# Tuning a minibinder against a ComF family protein

Our target is a ComF family protein from Pseudomonadota: MLPTACVVCGRAEHVRLCDGCRADLPHSGSACPVCAINCPGGQVCGACLTRPPAFDATVAAFRYAHPVDRLIQSLKYGHDLAVAHALGGIMAQVRPTARFDLIMPVPLHRARLAQRGFNQSVELARAMVGRGVEAICLDGLVRHRATMPQAGLSLTERRRNLRRAFVPRRTFVGQSVLVVDDVMTTGATLDAVARCLKQAGAREVVNLVCARTPAPR

Our starting design is a helical minibinder of 69 residues: VAERLSPDGLIEAAAEYAERRGYRKLARYYRRALRTPEGRRDGLQFARARAKKRAFREFLREYIRRVLR

The two are predicted to dock like this:
Amino acid sequence: MLPTACVVCGRAEHVRLCDGCRADLPHSGSACPVCAINCPGGQVCGACLTRPPAFDATVAAFRYAHPVDRLIQSLKYGHDLAVAHALGGIMAQVRPTARFDLIMPVPLHRARLAQRGFNQSVELARAMVGRGVEAICLDGLVRHRATMPQAGLSLTERRRNLRRAFVPRRTFVGQSVLVVDDVMTTGATLDAVARCLKQAGAREVVNLVCARTPAPR
Amino acid sequence: VAERLSPDGLIEAAAEYAERRGYRKLARYYRRALRTPEGRRDGLQFARARAKKRAFREFLREYIRRVLR
Repeated sequence: MLPTACVVCGRAEHVRLCDGCRADLPHSGSACPVCAINCPGGQVCGACLTRPPAFDATVAAFRYAHPVDRLIQSLKYGHDLAVAHALGGIMAQVRPTARFDLIMPVPLHRARLAQRGFNQSVELARAMVGRGVEAICLDGLVRHRATMPQAGLSLTERRRNLRRAFVPRRTFVGQSVLVVDDVMTTGATLDAVARCLKQAGAREVVNLVCARTPAPR
Repeated sequence: VAERLSPDGLIEAAAEYAERRGYRKLARYYRRALRTPEGRRDGLQFARARAKKRAFREFLREYIRRVLR
């Protein structure tokens, strides 16, 4: 018999996210329908109007804020699959209602996958699909490491590096793809994925992310 | 093909597409855009850009066949 506790509040529970903390999660509010950045009135944000990304829409379940940041870190660094199940279930409730031909977790590059032992976006996608019929595509894209870590690069430089980061392993002609990721920061990774998919023939690319970082103040 | 619709008609088509796909926030965006002159201007610009994308362009061909006889 293994005791468990809520990741957020620490109280003894049967689940890793108790109902009280679940009710208090920072759900996505008014947001740009393209990139899911917080945006008053649900307007399309200026960046998406000026430089439209390759993806067609983004849905975020949450704003990246307490306690969702702790939940994502518990999954990412603690391999807490019960947290993946809780978050993926909520993602299933907020996703687009139409069926997609493919569900595609954003691939983790080979070195990071070897180091971490799993891809958290795959676990979220599995939990989101659950017993559903949509195919999860694990090997359709390959991610190559750029020569430098992205942390030291401008947005423009990150976009340039990311254009080369993804290579398709198949065509996607006429297919609709729901791309799944844990956290969307600038959207540069998801834009690169969508460009790759569209160049390989995808008809439509929509992102479903667990959390979207807020706009800088 | 988007040019065969009025500006408001294109925004309405974009809203209907988003509703059928269950893109709830995108559908709301287009429906709200029809309420003000500023919203119509921005919504039209965005709907025209989207009409160049494959999925919406294909929807528009079928939509136009239905609404314009």

Every structure and binding outcome we discuss is computed, and none is measured.

The site is built largely from loops. The target's Pro33, Val34, Val44 and Leu49 offer a hydrophobic surface, while its Arg203 and Glu204 place opposite charges side by side. Exposed backbone around its Asp56 and Ala98 supplies hydrogen-bonding partners. We compare each mutant with the parent, meaning the best design so far.

## G22V

Checked in silico, G22V looks like a large downgrade. The binder's Gly22 sits in a loop, grazing the target's Pro96 and Thr97, and with valine there is no reliable placement of the binder. The turn may need glycine's flexibility, or lack room for a branched side chain.

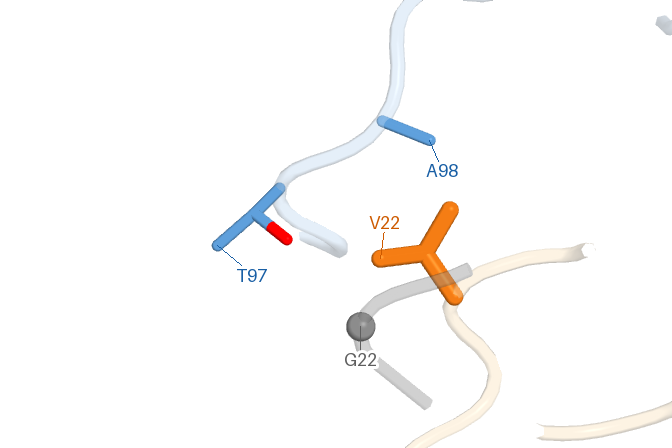
G22V beside the target's Thr97 and Ala98, with the old side chain gray, the new one orange and target residues blue. Only one of the repeated predictions is pictured each time, with dashes for its possible hydrogen bonds; only those that persist from model to model count as bonds in the text.

## R21V

R21V is predicted to strongly disfavor complex formation. Arg21, in binder helix 1, rests against the target's Ala98, shares a backbone hydrogen bond with it, and forms a salt bridge to the target's Glu204. The mutant yields no convincing complex, plausibly because valine has neither the reach nor the charge for that bridge.

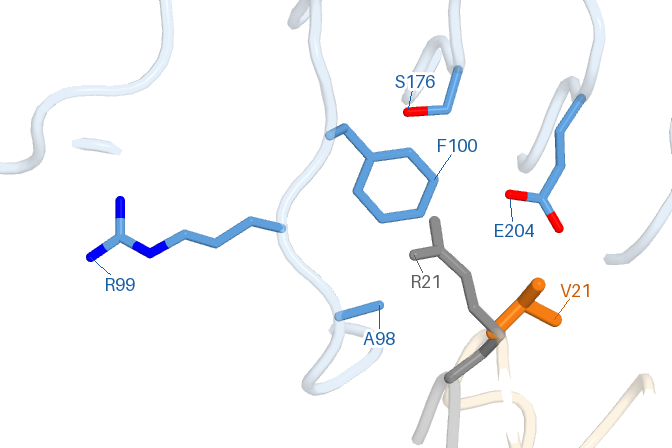
R21V with the target's Ala98, Phe100 and Glu204.

## Y17R

When we evaluate Y17R, predicted binding suffers badly. Tyr17, also in binder helix 1, hydrogen-bonds to the target's Glu204. Arginine could in principle pair with that acid, yet the mutant's placement is uncertain, suggesting that tyrosine's shape matters.

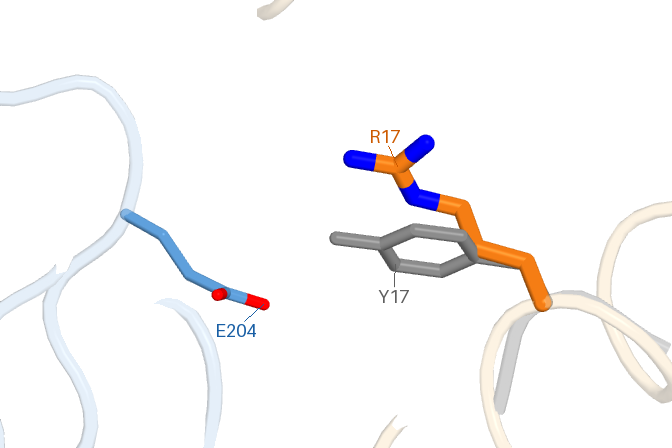
Y17R with the target's Glu204.

## E58Q

In silico, E58Q looks like a downgrade. Glu58, in binder helix 4, forms a salt bridge with the target's Arg203, which glutamine only brushes. The two side chains are similar in size, so the lost charge is the likely cause.

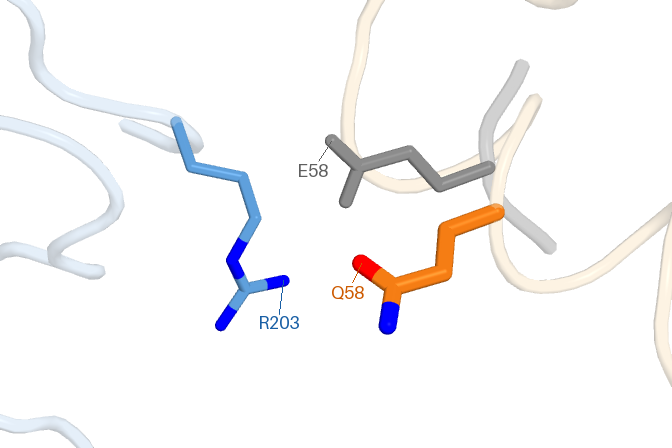
E58Q with the target's Arg203.

## A55S

A55S is expected to disfavor complex formation. Ala55, in binder helix 4, nestles against the target's Arg203 and Glu204, and serine leaves the docking unresolved. Its hydroxyl may be costly to bury in so close a fit.

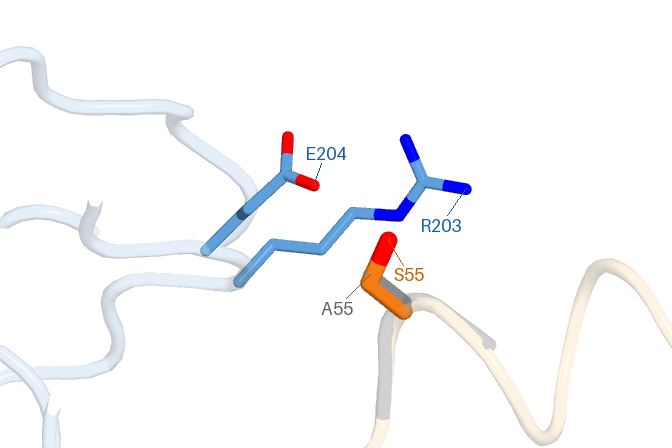
A55S with the target's Arg203 and Glu204.

## R50D

On evaluation, R50D greatly hurts modelled binding. Arg50, in binder helix 3, hydrogen-bonds to the backbone of the target's Asp56. The mutant finds no dependable binding arrangement. Aspartate cannot donate such a bond, and may also repel the target's acid.

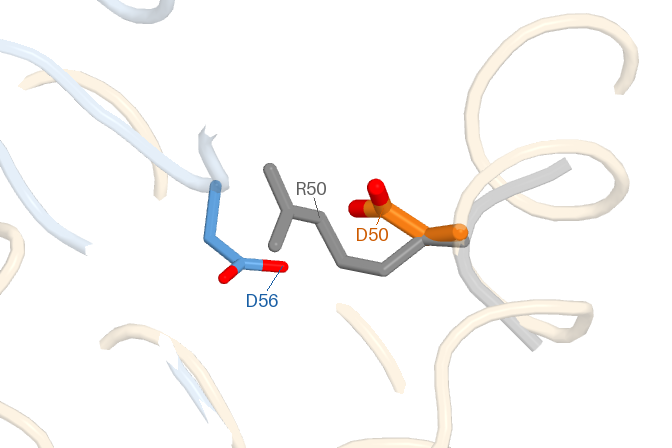
R50D with the target's Asp56.

## R21D

Checked computationally, R21D looks like a severe downgrade. It puts a negative charge where the binder's Arg21 pairs with the target's Glu204, and no trustworthy complex emerges. Together with the valine mutant, this points to a need for length and positive charge.

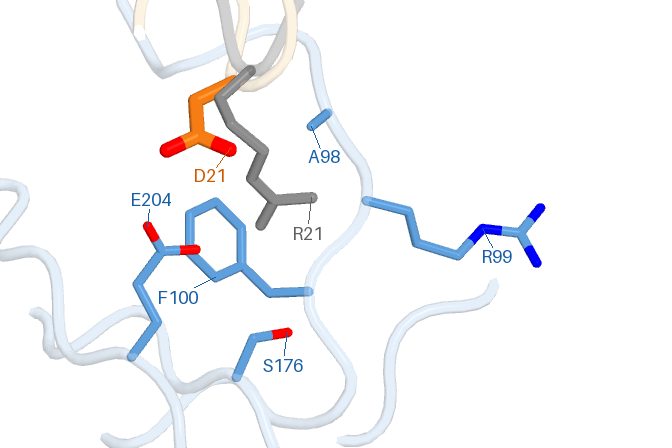
R21D laid onto the earlier design's pose, with the target's Ala98, Phe100 and Glu204.

## Q45R

Q45R is predicted to favor complex formation. Gln45, in binder helix 3, just grazes the target's Leu49, and arginine makes no lasting contact in this mutant, so the contacts do not explain the gain. We carry Q45R forward in the new parent.

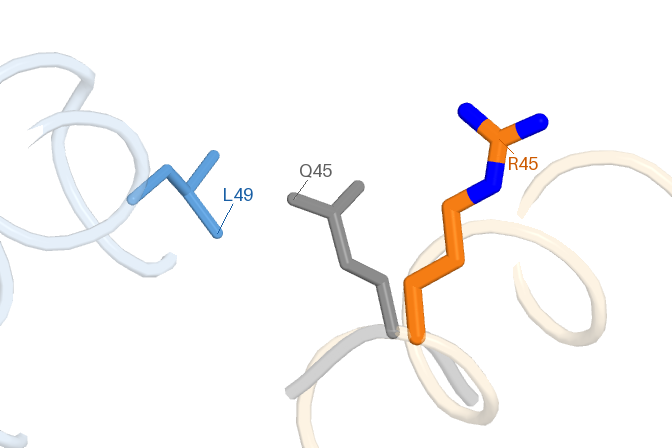
Q45R with the target's Leu49.

## D42L

We evaluate D42L, and it helps predicted binding. Neither residue at this position in binder helix 3 consistently reaches the target. Leucine favors helices more than aspartate does and might steady the fold, though the contacts offer no explanation. D42L joins Q45R in the parent.

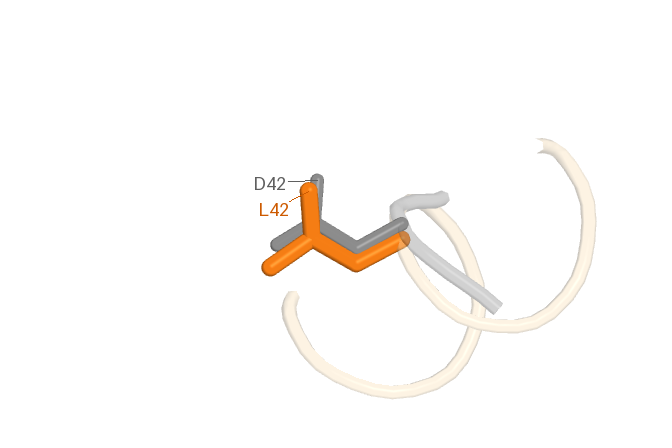
D42L, with no target residue close enough to draw.

## A55G

In silico, A55G looks like a major downgrade. Glycine trades alanine's packing against the target's Arg203 and Glu204 for a backbone hydrogen bond with that arginine. Elsewhere, the binder's Arg24 loses a hydrogen bond to the backbone of the target's Val94, and the binder's Arg21 approaches the target's like-charged Arg203. The binder's Tyr29 gains contact with the target's Pro33, apparently too little to compensate. One methyl group may help seat the whole binder.

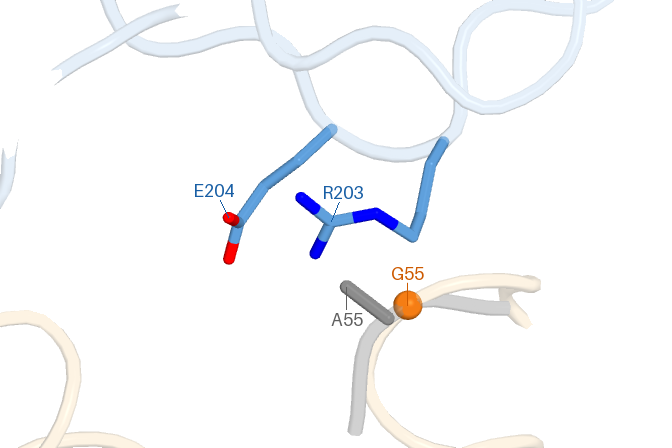
A55G with the target's Arg203 and Glu204.

## R50W

R50W is expected to strongly disfavor complex formation. Tryptophan only skims the target's Asp56, losing arginine's hydrogen bond to its backbone, although the binder's Tyr29 again meets the target's Pro33. Since both an acid and an aromatic fare poorly, this position probably needs a long, flexible donor.

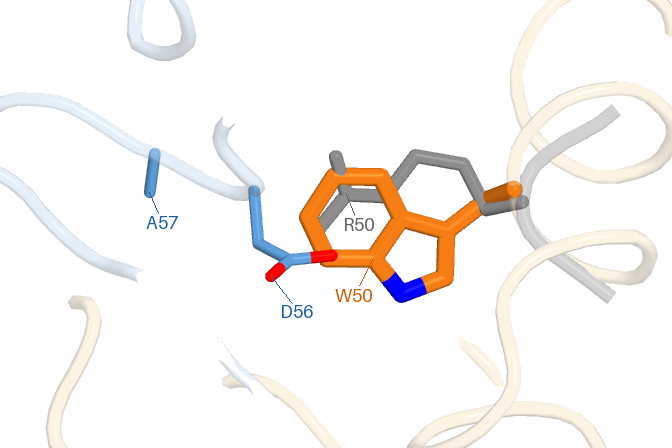
R50W with the target's Asp56 and Ala57.

## Y29W

When we evaluate Y29W, computed binding falls sharply. In the parent, Tyr29 of binder helix 2 lies against the target's Gln43 and Val44. With tryptophan the binder cannot be placed with confidence, perhaps because the larger ring does not fit.

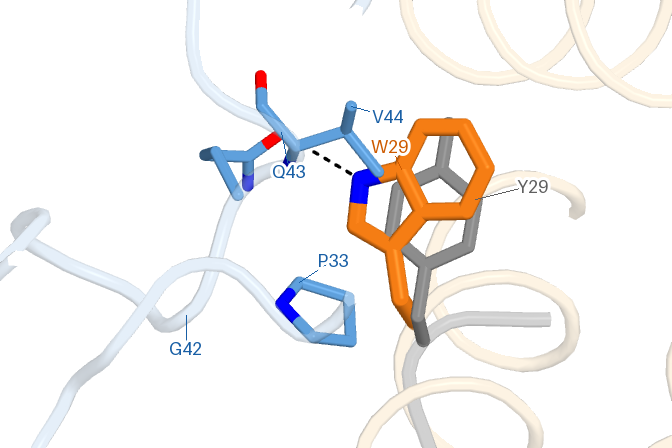
Y29W with the target's Pro33, Gln43 and Val44.

## R54P

Checked in silico, R54P looks like a wash. The binder's Arg54 hydrogen-bonds to the backbone of the target's Gly201 and leans on the target's Arg203. Proline keeps only a faint touch on the latter, and the binder's Lys53 loses its bond to the backbone of the target's Pro53. These contacts may be dispensable, or proline may compensate by suiting the start of helix 4. The parent keeps Arg54.

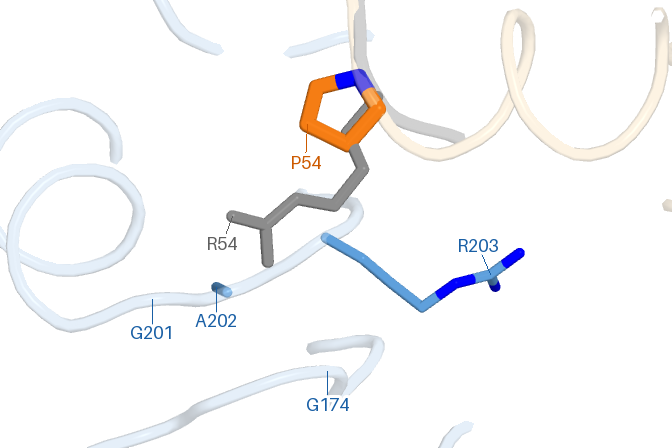
R54P with the target's Gly201 and Arg203.

## A14G

A14G is predicted to favor complex formation. Neither residue at this spot in binder helix 1 holds a contact with the target. However, the binder's Tyr29 gains packing against the target's Pro33, and the binder's Lys53 gains a hydrogen bond to the backbone of the target's Ala54. Removing the methyl may let the helices settle differently. We add A14G to the parent.

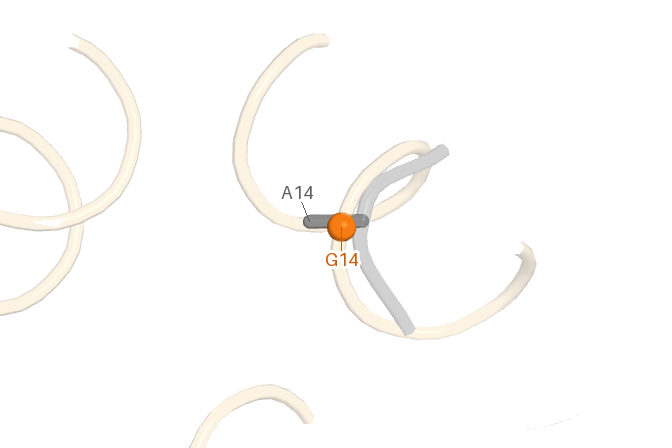
A14G, with no target residue close enough to draw.

## A55Y

On evaluation, A55Y severely hurts predicted binding. Tyrosine lies against the target's Ala54 and Lys198 instead of its Arg203 and Glu204. The binder's Arg21, Lys25 and Ala49 find new contacts, but hydrogen bonds are lost from its Lys25 to the target's Ser28, and from its Lys53 to the target's Pro53 and Ala54. The bulky ring appears to push the binder out of position.

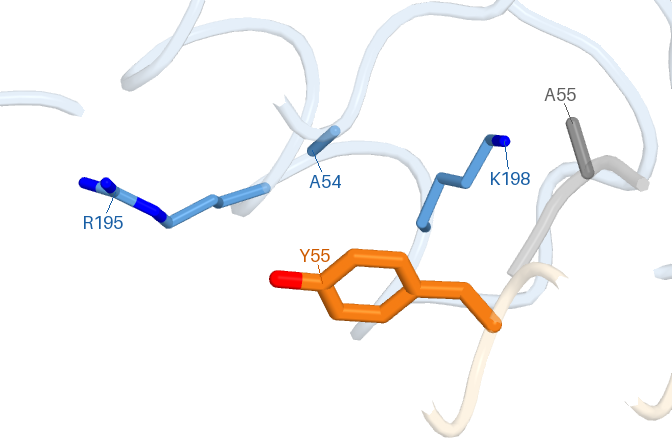
A55Y, with the old binder laid onto the new pose, beside the target's Ala54, Arg195 and Lys198.

## R20W

Checked computationally, R20W looks about even with the parent. Both side chains in binder helix 1 merely brush the target's Ala98, suggesting a tolerant edge position. The parent keeps Arg20.

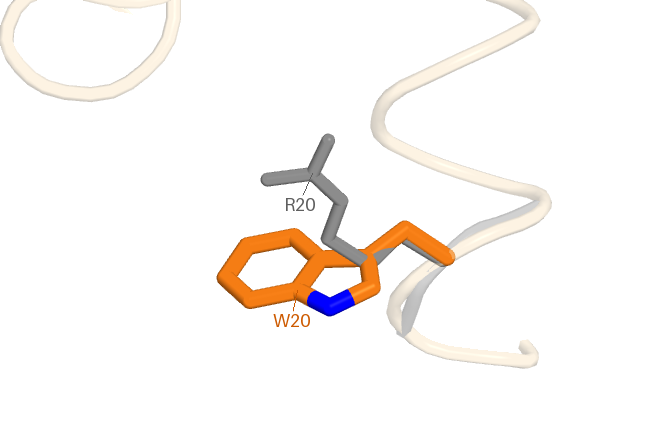
R20W, with no target residue close enough to draw.

## A14G, D42L and Q45R together

The best design carries A14G, D42L and Q45R: VAERLSPDGLIEAGAEYAERRGYRKLARYYRRALRTPEGRRLGLRFARARAKKRAFREFLREYIRRVLR

It is predicted to bind far better than the start, and its interface is modelled with confidence. In this complex, the binder's Arg45 does rest against the target's Leu49.

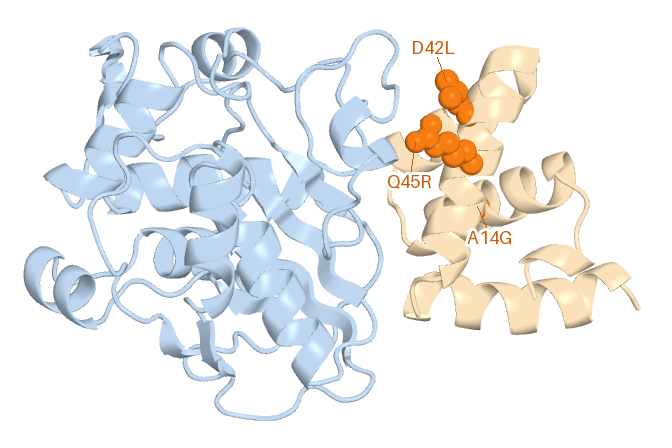
The whole final complex, with the target pale blue, the binder pale orange and the side chains that differ from the start as orange spheres.

## What this target wants

Around the target's Glu204, the predictions favor hydrogen-bonding tyrosines at binder positions 17 and 23, a long positive side chain at 21, and glycine in the turn at 22. Binder position 55 prefers alanine to smaller, more polar or bulkier replacements. An acid at binder position 58 is favored over its amide, although its salt bridge is not a steady feature of the final complex.

The binder's Leu26, Tyr29 and Phe46 cover the target's hydrophobic surface, while its Arg24, Lys25, Arg50 and Lys53 reach exposed target backbone. Of these, only positions 29 and 50 are tested, and they favor a single aromatic ring and a long hydrogen-bond donor, respectively.

So the predictions argue against acids at binder positions 21 and 50, and against added bulk at 22, 29 and 55. They favor preserving the central contacts and seeking gains at positions such as 14, 42 and 45, which begin with little or no contact with the target.